# Editing a nanobody against a DUF4326 protein

The starting design was a 126-residue nanobody that sat with its CDR2 and CDR3 loops against the helices and C-terminal tail of its target, a DUF4326 domain-containing protein from Hyphomicrobiales. Every structure and every effect on binding described here came from computation, not experiment.

Target: MTPAQPQRLVLSRRRGFDLQAISQALNGLPAKRVSRPGPWGNPFTIEAVMAEMGLSREAAQARAVEAFGRWIAGLPTELAAHGQPPSRETIRAALAGHNLACWCAAGTPCHADILIAIANSVAPD

Starting nanobody: QVQLVESGGGPVEAGGSLRLSCAASGRTSDIYNMAWFRQAPGKEREFLSVLFLLINAISIADSVKGRFTMSRDPAKITVYLQMNGLKPEDTAVYYCAASTTFFYSLRPDESEYDDWGQGTQVTVSS

Predicted complex (target, then binder):
């Protein structure tokens, strides 16, 4: 038996959208939102990255997600400073075993993928 | 372009251990993930483990969890696969792979990887 693997879900404003129902139907796991506003949102917004670095929207999205990963890992970024990230322990306690939902389109970079990886993986030896 | 070189394979008796290495060179600053796969004769390539370099985290396939572990050299882009309790069914060519794609997947398939090593043979005798 292979355990269900947490996956990213895309939020929608369409009438009838039910995040938990969609999550259950996908793989039986509960879902949590990691979009802004909230403790799991990416503080590096696409708009801020576009303005600060002069990038296209697509490039800025990728850079915002990379900055999120560096920030959570305690590494320097090239972007404006933000507060202290949540700890890996906090992320695992809150998000492990959940599908994670954000507004980012399927197939595009999203900080939710980084949160899934942290919440459901282990430190290397 | 990234070049990957695996080493550490060879013959081993059942119950034994091996440590595989994969050294990356070239444009290594573009690598987001490094992974181990294996391919036994007549079978499809099987995912074993992935290291997410930026966040320093690993995901290991359930089929080898508890026996295999993945680690990295903090000074260079080199990853290791420690294989313990080896069984004849672990006989395969072991491949290192690297991805410059930013997506994270806990169970990636081979299509998610851009660069591959030549492979190193592991042969477990009974």
């Amino acid at each position: 038996m292979t355990p269900a693997q947490p996956q990213r879900l895309v939020l929608s404003r369409r009438r009838g959208f039910d995040l938990q129902a969609i999550s259950q139907a996908l793989n039986g796991l509960p879902a949590k939102r990691v979009s802004r506003p909230g403790p799991w949102g990416n503080p590096f917004t696409i708009e801020a990255v576009m303005a600060e670095m002069g990038l296209s929207r697509e490039a800025a999205q990728a850079r915002a997600v990379e900055a999120f990963g560096r920030w959570i890992a305690g590494l320097p970024t090239e972007l404006a400073a933000h507060g202290q990230p949540p700890s890996r322990e906090t992320i695992r306690a809150a998000l492990a075993g959940h599908n994670l939902a954000c507004w980012c389109a399927a197939g595009t970079p999203c900080h939710a993928d980084i949160l899934i990886a942290i919440a459901n993986s282990v430190a290397p030896d | 372009q990234v070049q990957l070189v695996e080493s550490g394979g060879g013959p081993v008796e059942a119950g034994g251990s091996l440590r595989l290495s994969c050294a990356a060179s070239g444009r290594t600053s573009d690598i987001y993930n490094m992974a181990w796969f294996r391919q036994a004769p007549g079978k499809e390539r099987e995912f074993l483990s992935v290291l997410f370099l930026l966040i320093n985290a690993i995901s290991i396939a359930d089929s080898v969890k508890g026996r295999f572990t993945m680690s990295r050299d903090p000074a260079k882009i080199t990853v290791y696969l420690q294989m313990n309790g080896l069984k004849p069914e672990d006989t395969a060519v072991y491949y290192c792979a690297a991805s410059t794609t930013f997506f994270y997947s806990l169970r990636p398939d081979e299509s998610e990887y851009d660069d591959w090593g030549q492979g190193t043979q592991v042969t477990v005798s009974s």

Residue numbers run sequentially along each chain, not by an antibody scheme. In CDR2, Phe52, Leu54 and Ile55 lay on the target's helices, while Ile58 made a backbone-to-backbone hydrogen bond with Val122 in the target's tail. From CDR3, Phe102, Tyr104 and Leu106 covered the neighboring helical surface. CDR1 offered a hydrogen bond from Tyr32 to target Glu66, and the framework reached both ends of the target chain, at Pro3 and Asp125.

## The helical face

We began with F102E, and the result was expected to be a stronger binder. The phenylalanine had rested against target Val65, Glu66 and Ile114. The glutamate kept only Glu66, placing like charges close together. Elsewhere, binder Ile55 traded target Ala117 for Gly69 and Ile114, and binder Leu51 and Thr69 lost contacts with the tail. These contacts did not readily explain the gain. The design became the template, the running best on which further edits were made.

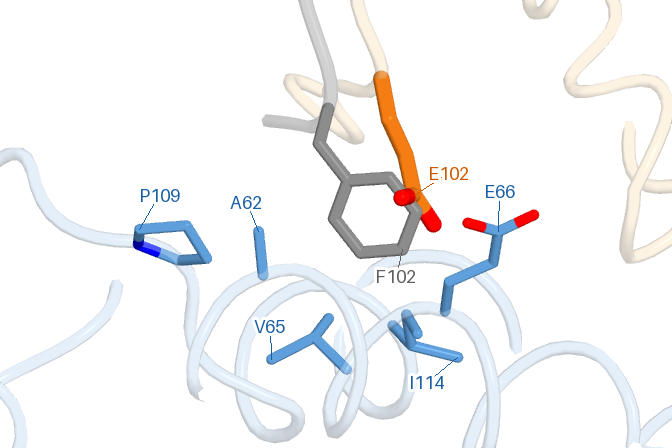
F102E, with the old side chain in gray, the new one in orange, and target residues including Val65, Glu66 and Ile114 in blue. Throughout, dashed lines are the polar contacts of just the one model drawn; the discussion ignores those that don't recur across predictions.

Next came L54I+I55R, expected to be a far weaker binder. In the template, Leu54 lay against target Gly69 and Arg70, while Ile55 touched target Gly69, Ile114 and Ile118 and hydrogen-bonded through its backbone to target Arg88. The variant could not be placed reliably, leaving no new contacts to inspect. Plausibly, a charged arginine suited that largely nonpolar site poorly, especially near another arginine, but this round did not separate the edits.

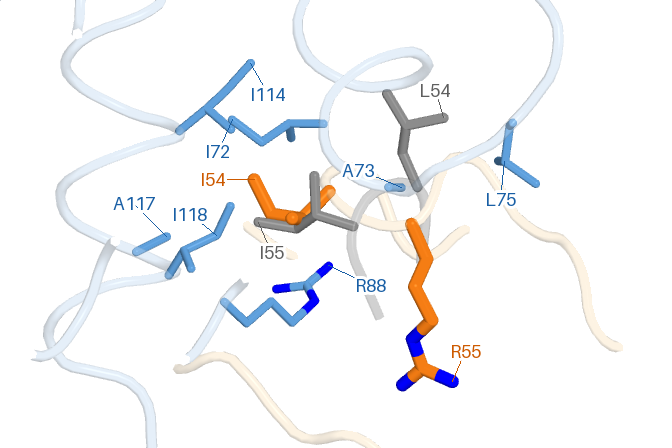
L54I+I55R, shown with target Ile72, Arg88, Ile114 and Ile118.

## CDR2, the tail and the adjoining helix

With N56D+I58L, predicted binding stayed about the same, and the template was kept. Binder Asn56 had rested on target Pro124, whereas the aspartate only grazed target Arg88. Binder Leu58 also gave up Pro124 but preserved the backbone bond to target Val122, which gained a contact from binder Ile60. A bond between backbones can survive a side-chain swap, as this one did.

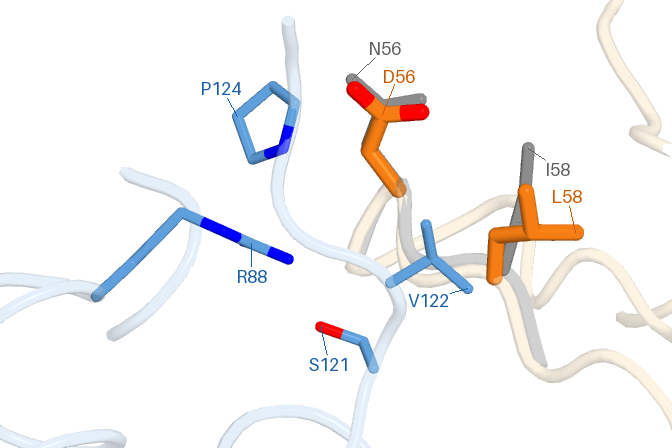
N56D+I58L beside target Arg88, Val122 and Pro124.

The pair I58L+Y104N was expected to make a much weaker binder. Leu58 again held its backbone bond to target Val122, though without the packing. Binder Tyr104 had spread over target Asp113, Ile114 and Ala117, and the small, polar asparagine found no lasting contact. Since I58L had been tolerated in the previous round, losing the aromatic ring was the likelier cause.

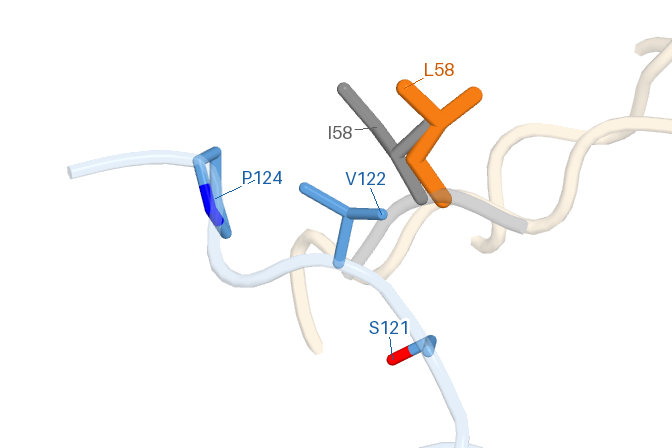
I58L near target Ser121, Val122 and Pro124.

L54T+A57S left the expected strength essentially unchanged. Threonine kept leucine's contact with target Arg70 but not Gly69. Serine formed a hydrogen bond to target Arg88, which alanine had merely brushed. Binder Arg72 picked up target Pro124, while binder Ile55 and Ile58 each lost some packing. Gains and losses may have cancelled, and neither edit was carried forward.

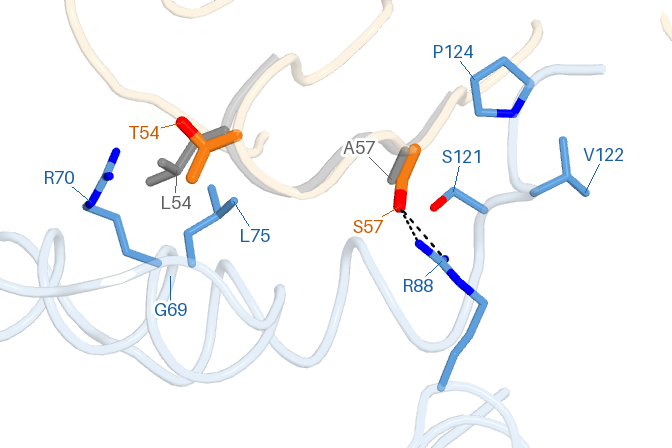
L54T+A57S among target Gly69, Arg70, Arg88 and Ser121.

The round with F52R+L106I gave what was expected to be a far weaker binder. Arginine still touched target Ala117, as phenylalanine had, but brought a charge to a nonpolar contact. Binder Leu106 had covered target Ile116, Ala117 and Asn120, and isoleucine met Asp113 instead. The nanobody shifted, and its Tyr104 came away from target Asp113 and Ala117. Either edit, or both, could have disturbed the fit along this helix.

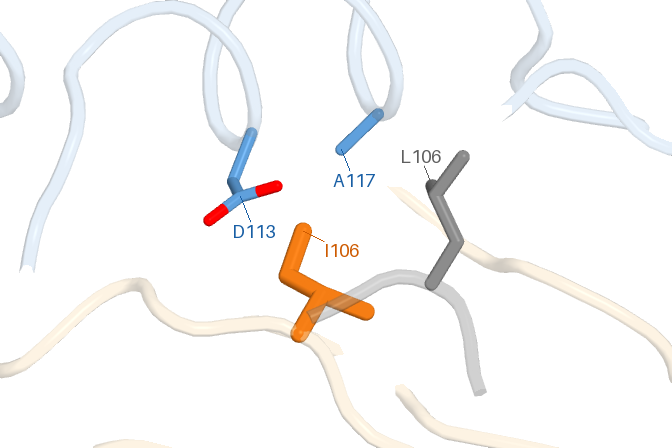
L106I with target Asp113 and Ala117, the old binder laid onto the new pose.

## Both loops along the helices

The single edit E102L was expected to yield a weaker binder. Glutamate had lain against target Glu66, while leucine made no consistent contact. Removing an apparent charge repulsion therefore did not help. The predictions had now preferred glutamate over both phenylalanine and leucine, perhaps because this position suited a polar side chain.

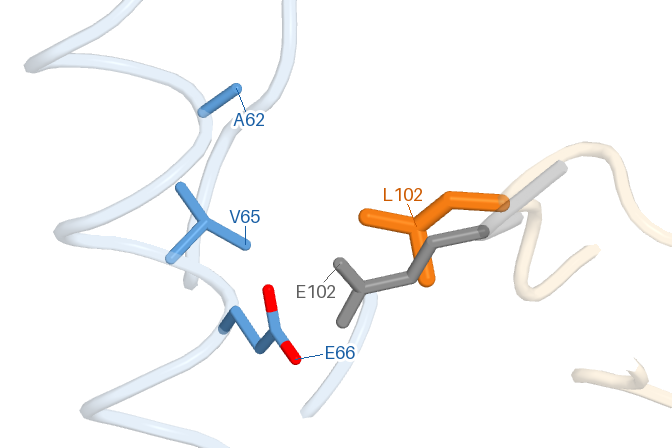
E102L opposite target Ala62, Val65 and Glu66.

After I58F+Y104W, the design was expected to bind about as well as the template, which stayed in place. Tryptophan covered the same target residues as tyrosine: Asp113, Ile114 and Ala117. Binder Phe58 retained the backbone bond to target Val122 but left Pro124, and binder Ile55 lost target Gly69 and Ile114. Set beside the asparagine result, this suggested that binder position 104 needed a broad ring more than tyrosine specifically.

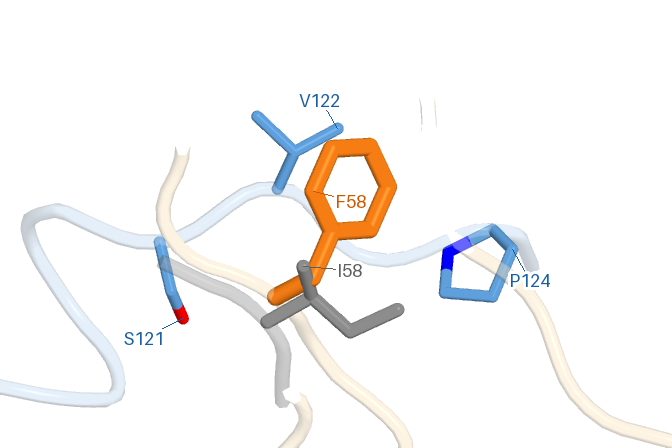
I58F alongside target Ser121, Val122 and Pro124.

Then came L54I+I58V, expected to be a stronger binder and adopted as the template. Binder Ile54 kept target Gly69 and Arg70, while Val58 kept the backbone bond to target Val122 and the packing on Pro124. The new contacts appeared elsewhere. Binder Tyr32 settled against target Glu66, binder Leu51 returned to target Pro124, and binder Thr69 regained its hydrogen bond to target Asp125, although binder Ile55 lost target Ile114. These conservative edits may together have seated CDR2 better. The result also pointed to I55R as the trouble in the earlier pair containing L54I.

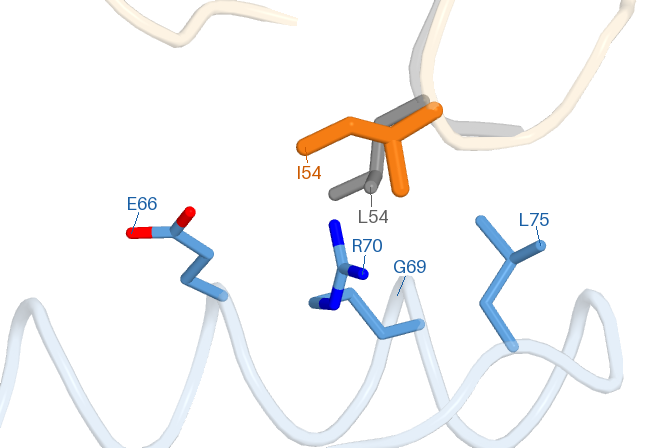
L54I with target Glu66, Gly69, Arg70 and Leu75.

## The rim of the interface

T100K made no appreciable difference to expected binding and was not kept. Neither threonine nor lysine at this CDR3 position engaged the target steadily, so the added charge presumably had little to act on.

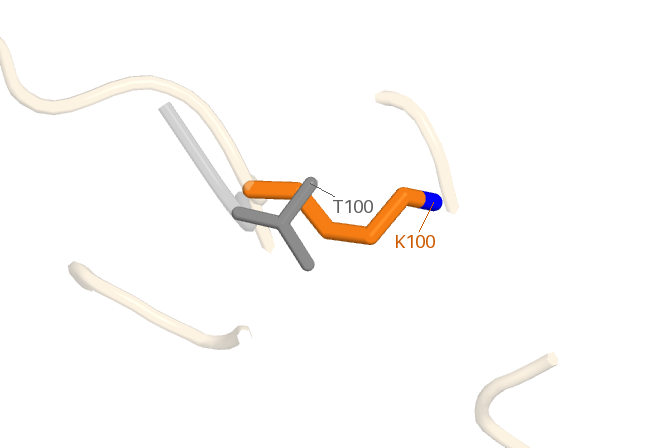
T100K, with no target residue close enough to be drawn.

A57V+E112K produced a design expected to be a stronger binder, and both edits entered the template. Where alanine had only skimmed the surface, valine packed against target Ser121. Binder Ile55 recovered target Ile114, and binder Ile54 lost target Gly69. Binder position 112 had no stable contact before or after. Better filling by valine was the more visible explanation, but a contribution from the charge reversal could not be excluded.

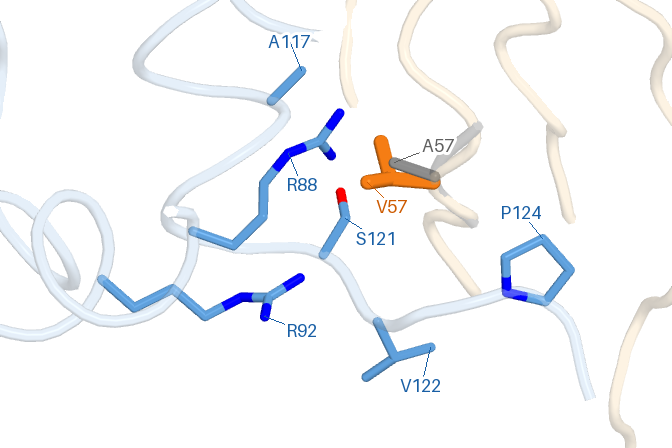
A57V amid target Arg88, Ala117, Ser121 and Val122.

In CDR1, Y32R was expected to be neither stronger nor weaker, and the template stood. The hydrogen bond to target Glu66 disappeared, the new arginine sat near the like charge of target Arg70, and binder Leu51 slipped off target Pro124. That this cost so little suggested the tyrosine's bond was dispensable.

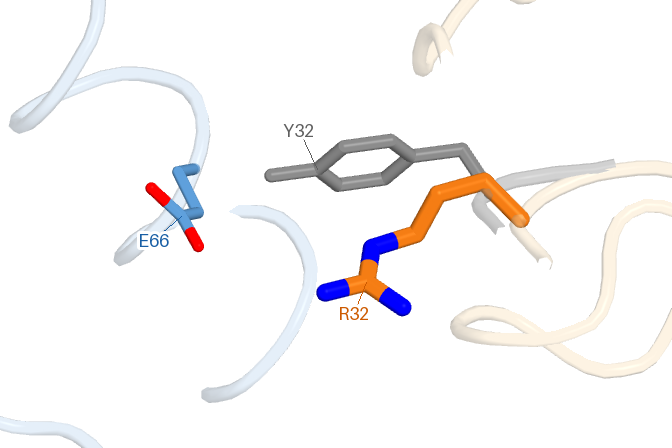
Y32R next to target Glu66.

## Around the target's Ala117

With F52Y+Y104N, the nanobody was expected to be a far weaker binder. Its Phe52 had touched target Ala117, and its Tyr104 had covered that residue along with Asp113 and Ile114. Neither replacement held a contact. New packing of binder Val57 on target Ala117, and of binder Leu106 on target Asn120, evidently did not compensate. Both designs carrying Y104N had now fallen sharply, though F52Y may have added harm of its own.

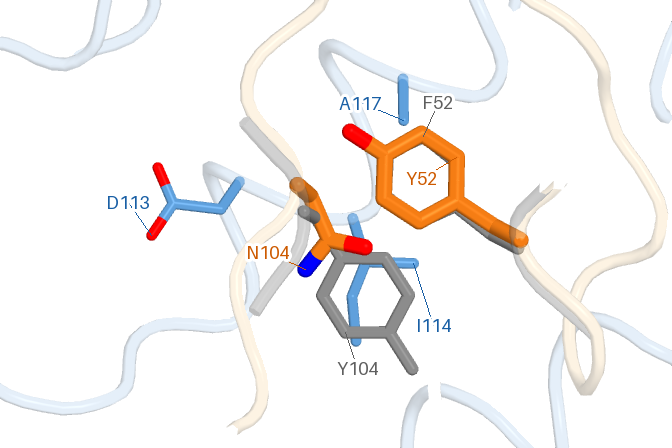
F52Y+Y104N facing target Asp113, Ile114 and Ala117.

For L51R+L106W, the expectation was a weaker binder. Arginine exchanged leucine's contact with target Pro124 for a salt bridge to Asp125. Tryptophan kept target Ile116, lost Ala117, and reached Gln5 and Asn120. Binder Glu102 also gained a salt bridge to target Arg70, and binder Arg107 a hydrogen bond to target Gln5. However, binder Ile55, Asn56 and Asp62 lost their packing on target Ile118, Pro124 and Pro3, respectively. Polar pairs must compete with water, and here they may have been worth less than the packing that went.

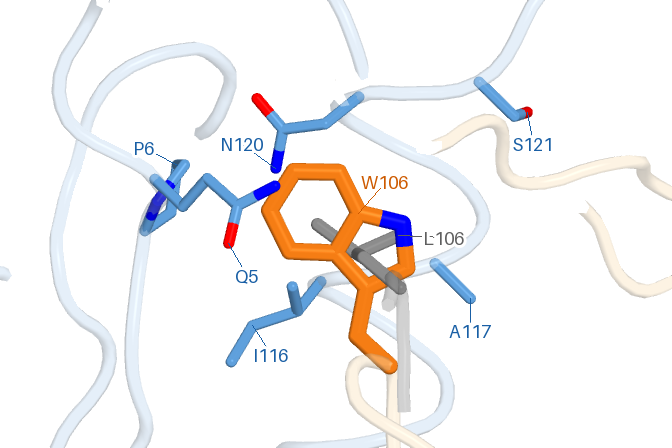
L106W among target Gln5, Ile116, Ala117 and Asn120.

V57F+E102Y was expected to give a much weaker binder. In the template, Val57 rested on target Ser121 and Glu102 on target Glu66, but no trustworthy arrangement emerged for the variant. Phenylalanine may have been too bulky where alanine, serine and valine had fitted, and tyrosine displaced the glutamate favored earlier. The two possibilities could not be separated.

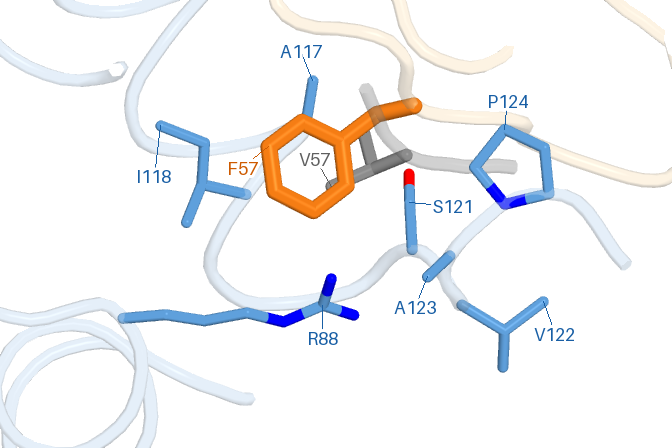
V57F with target Arg88, Ile118, Ser121 and Pro124.

## The whole interface

The best design carried L54I+A57V+I58V+F102E+E112K. It was expected to be a far stronger binder than the start, and its interface was modelled with confidence.

Final nanobody: QVQLVESGGGPVEAGGSLRLSCAASGRTSDIYNMAWFRQAPGKEREFLSVLFLIINVVSIADSVKGRFTMSRDPAKITVYLQMNGLKPEDTAVYYCAASTTEFYSLRPDESKYDDWGQGTQVTVSS

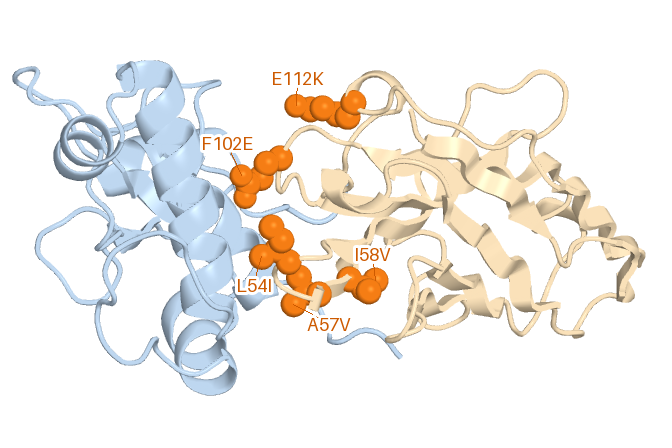
The final complex, with the target in pale blue, the binder in pale orange, and side chains that differ from the start as orange spheres.

What did this target want? The predictions favored nonpolar cover over its helix from Asp113 to Ile118, supplied by binder Phe52, Ile55, Leu106 and a large aromatic at 104, either tyrosine or tryptophan. Along the tail, they retained the backbone bond from binder position 58 to target Val122 with every side chain tried, and the final framework held target Asp125 through Thr69, Met70 and Ser71. They favored compact, branched side chains at binder positions 54, 57 and 58. All these side-chain preferences were inferred from paired edits, whereas single edits supported glutamate at binder position 102, despite its acidic neighbor on the target.

The predictions disfavored designs with arginine at binder position 52 or 55, asparagine at 104, a bulky ring at 57, or a hydrophobic residue at 102. They also gave no reward for new salt bridges that came at the expense of existing packing.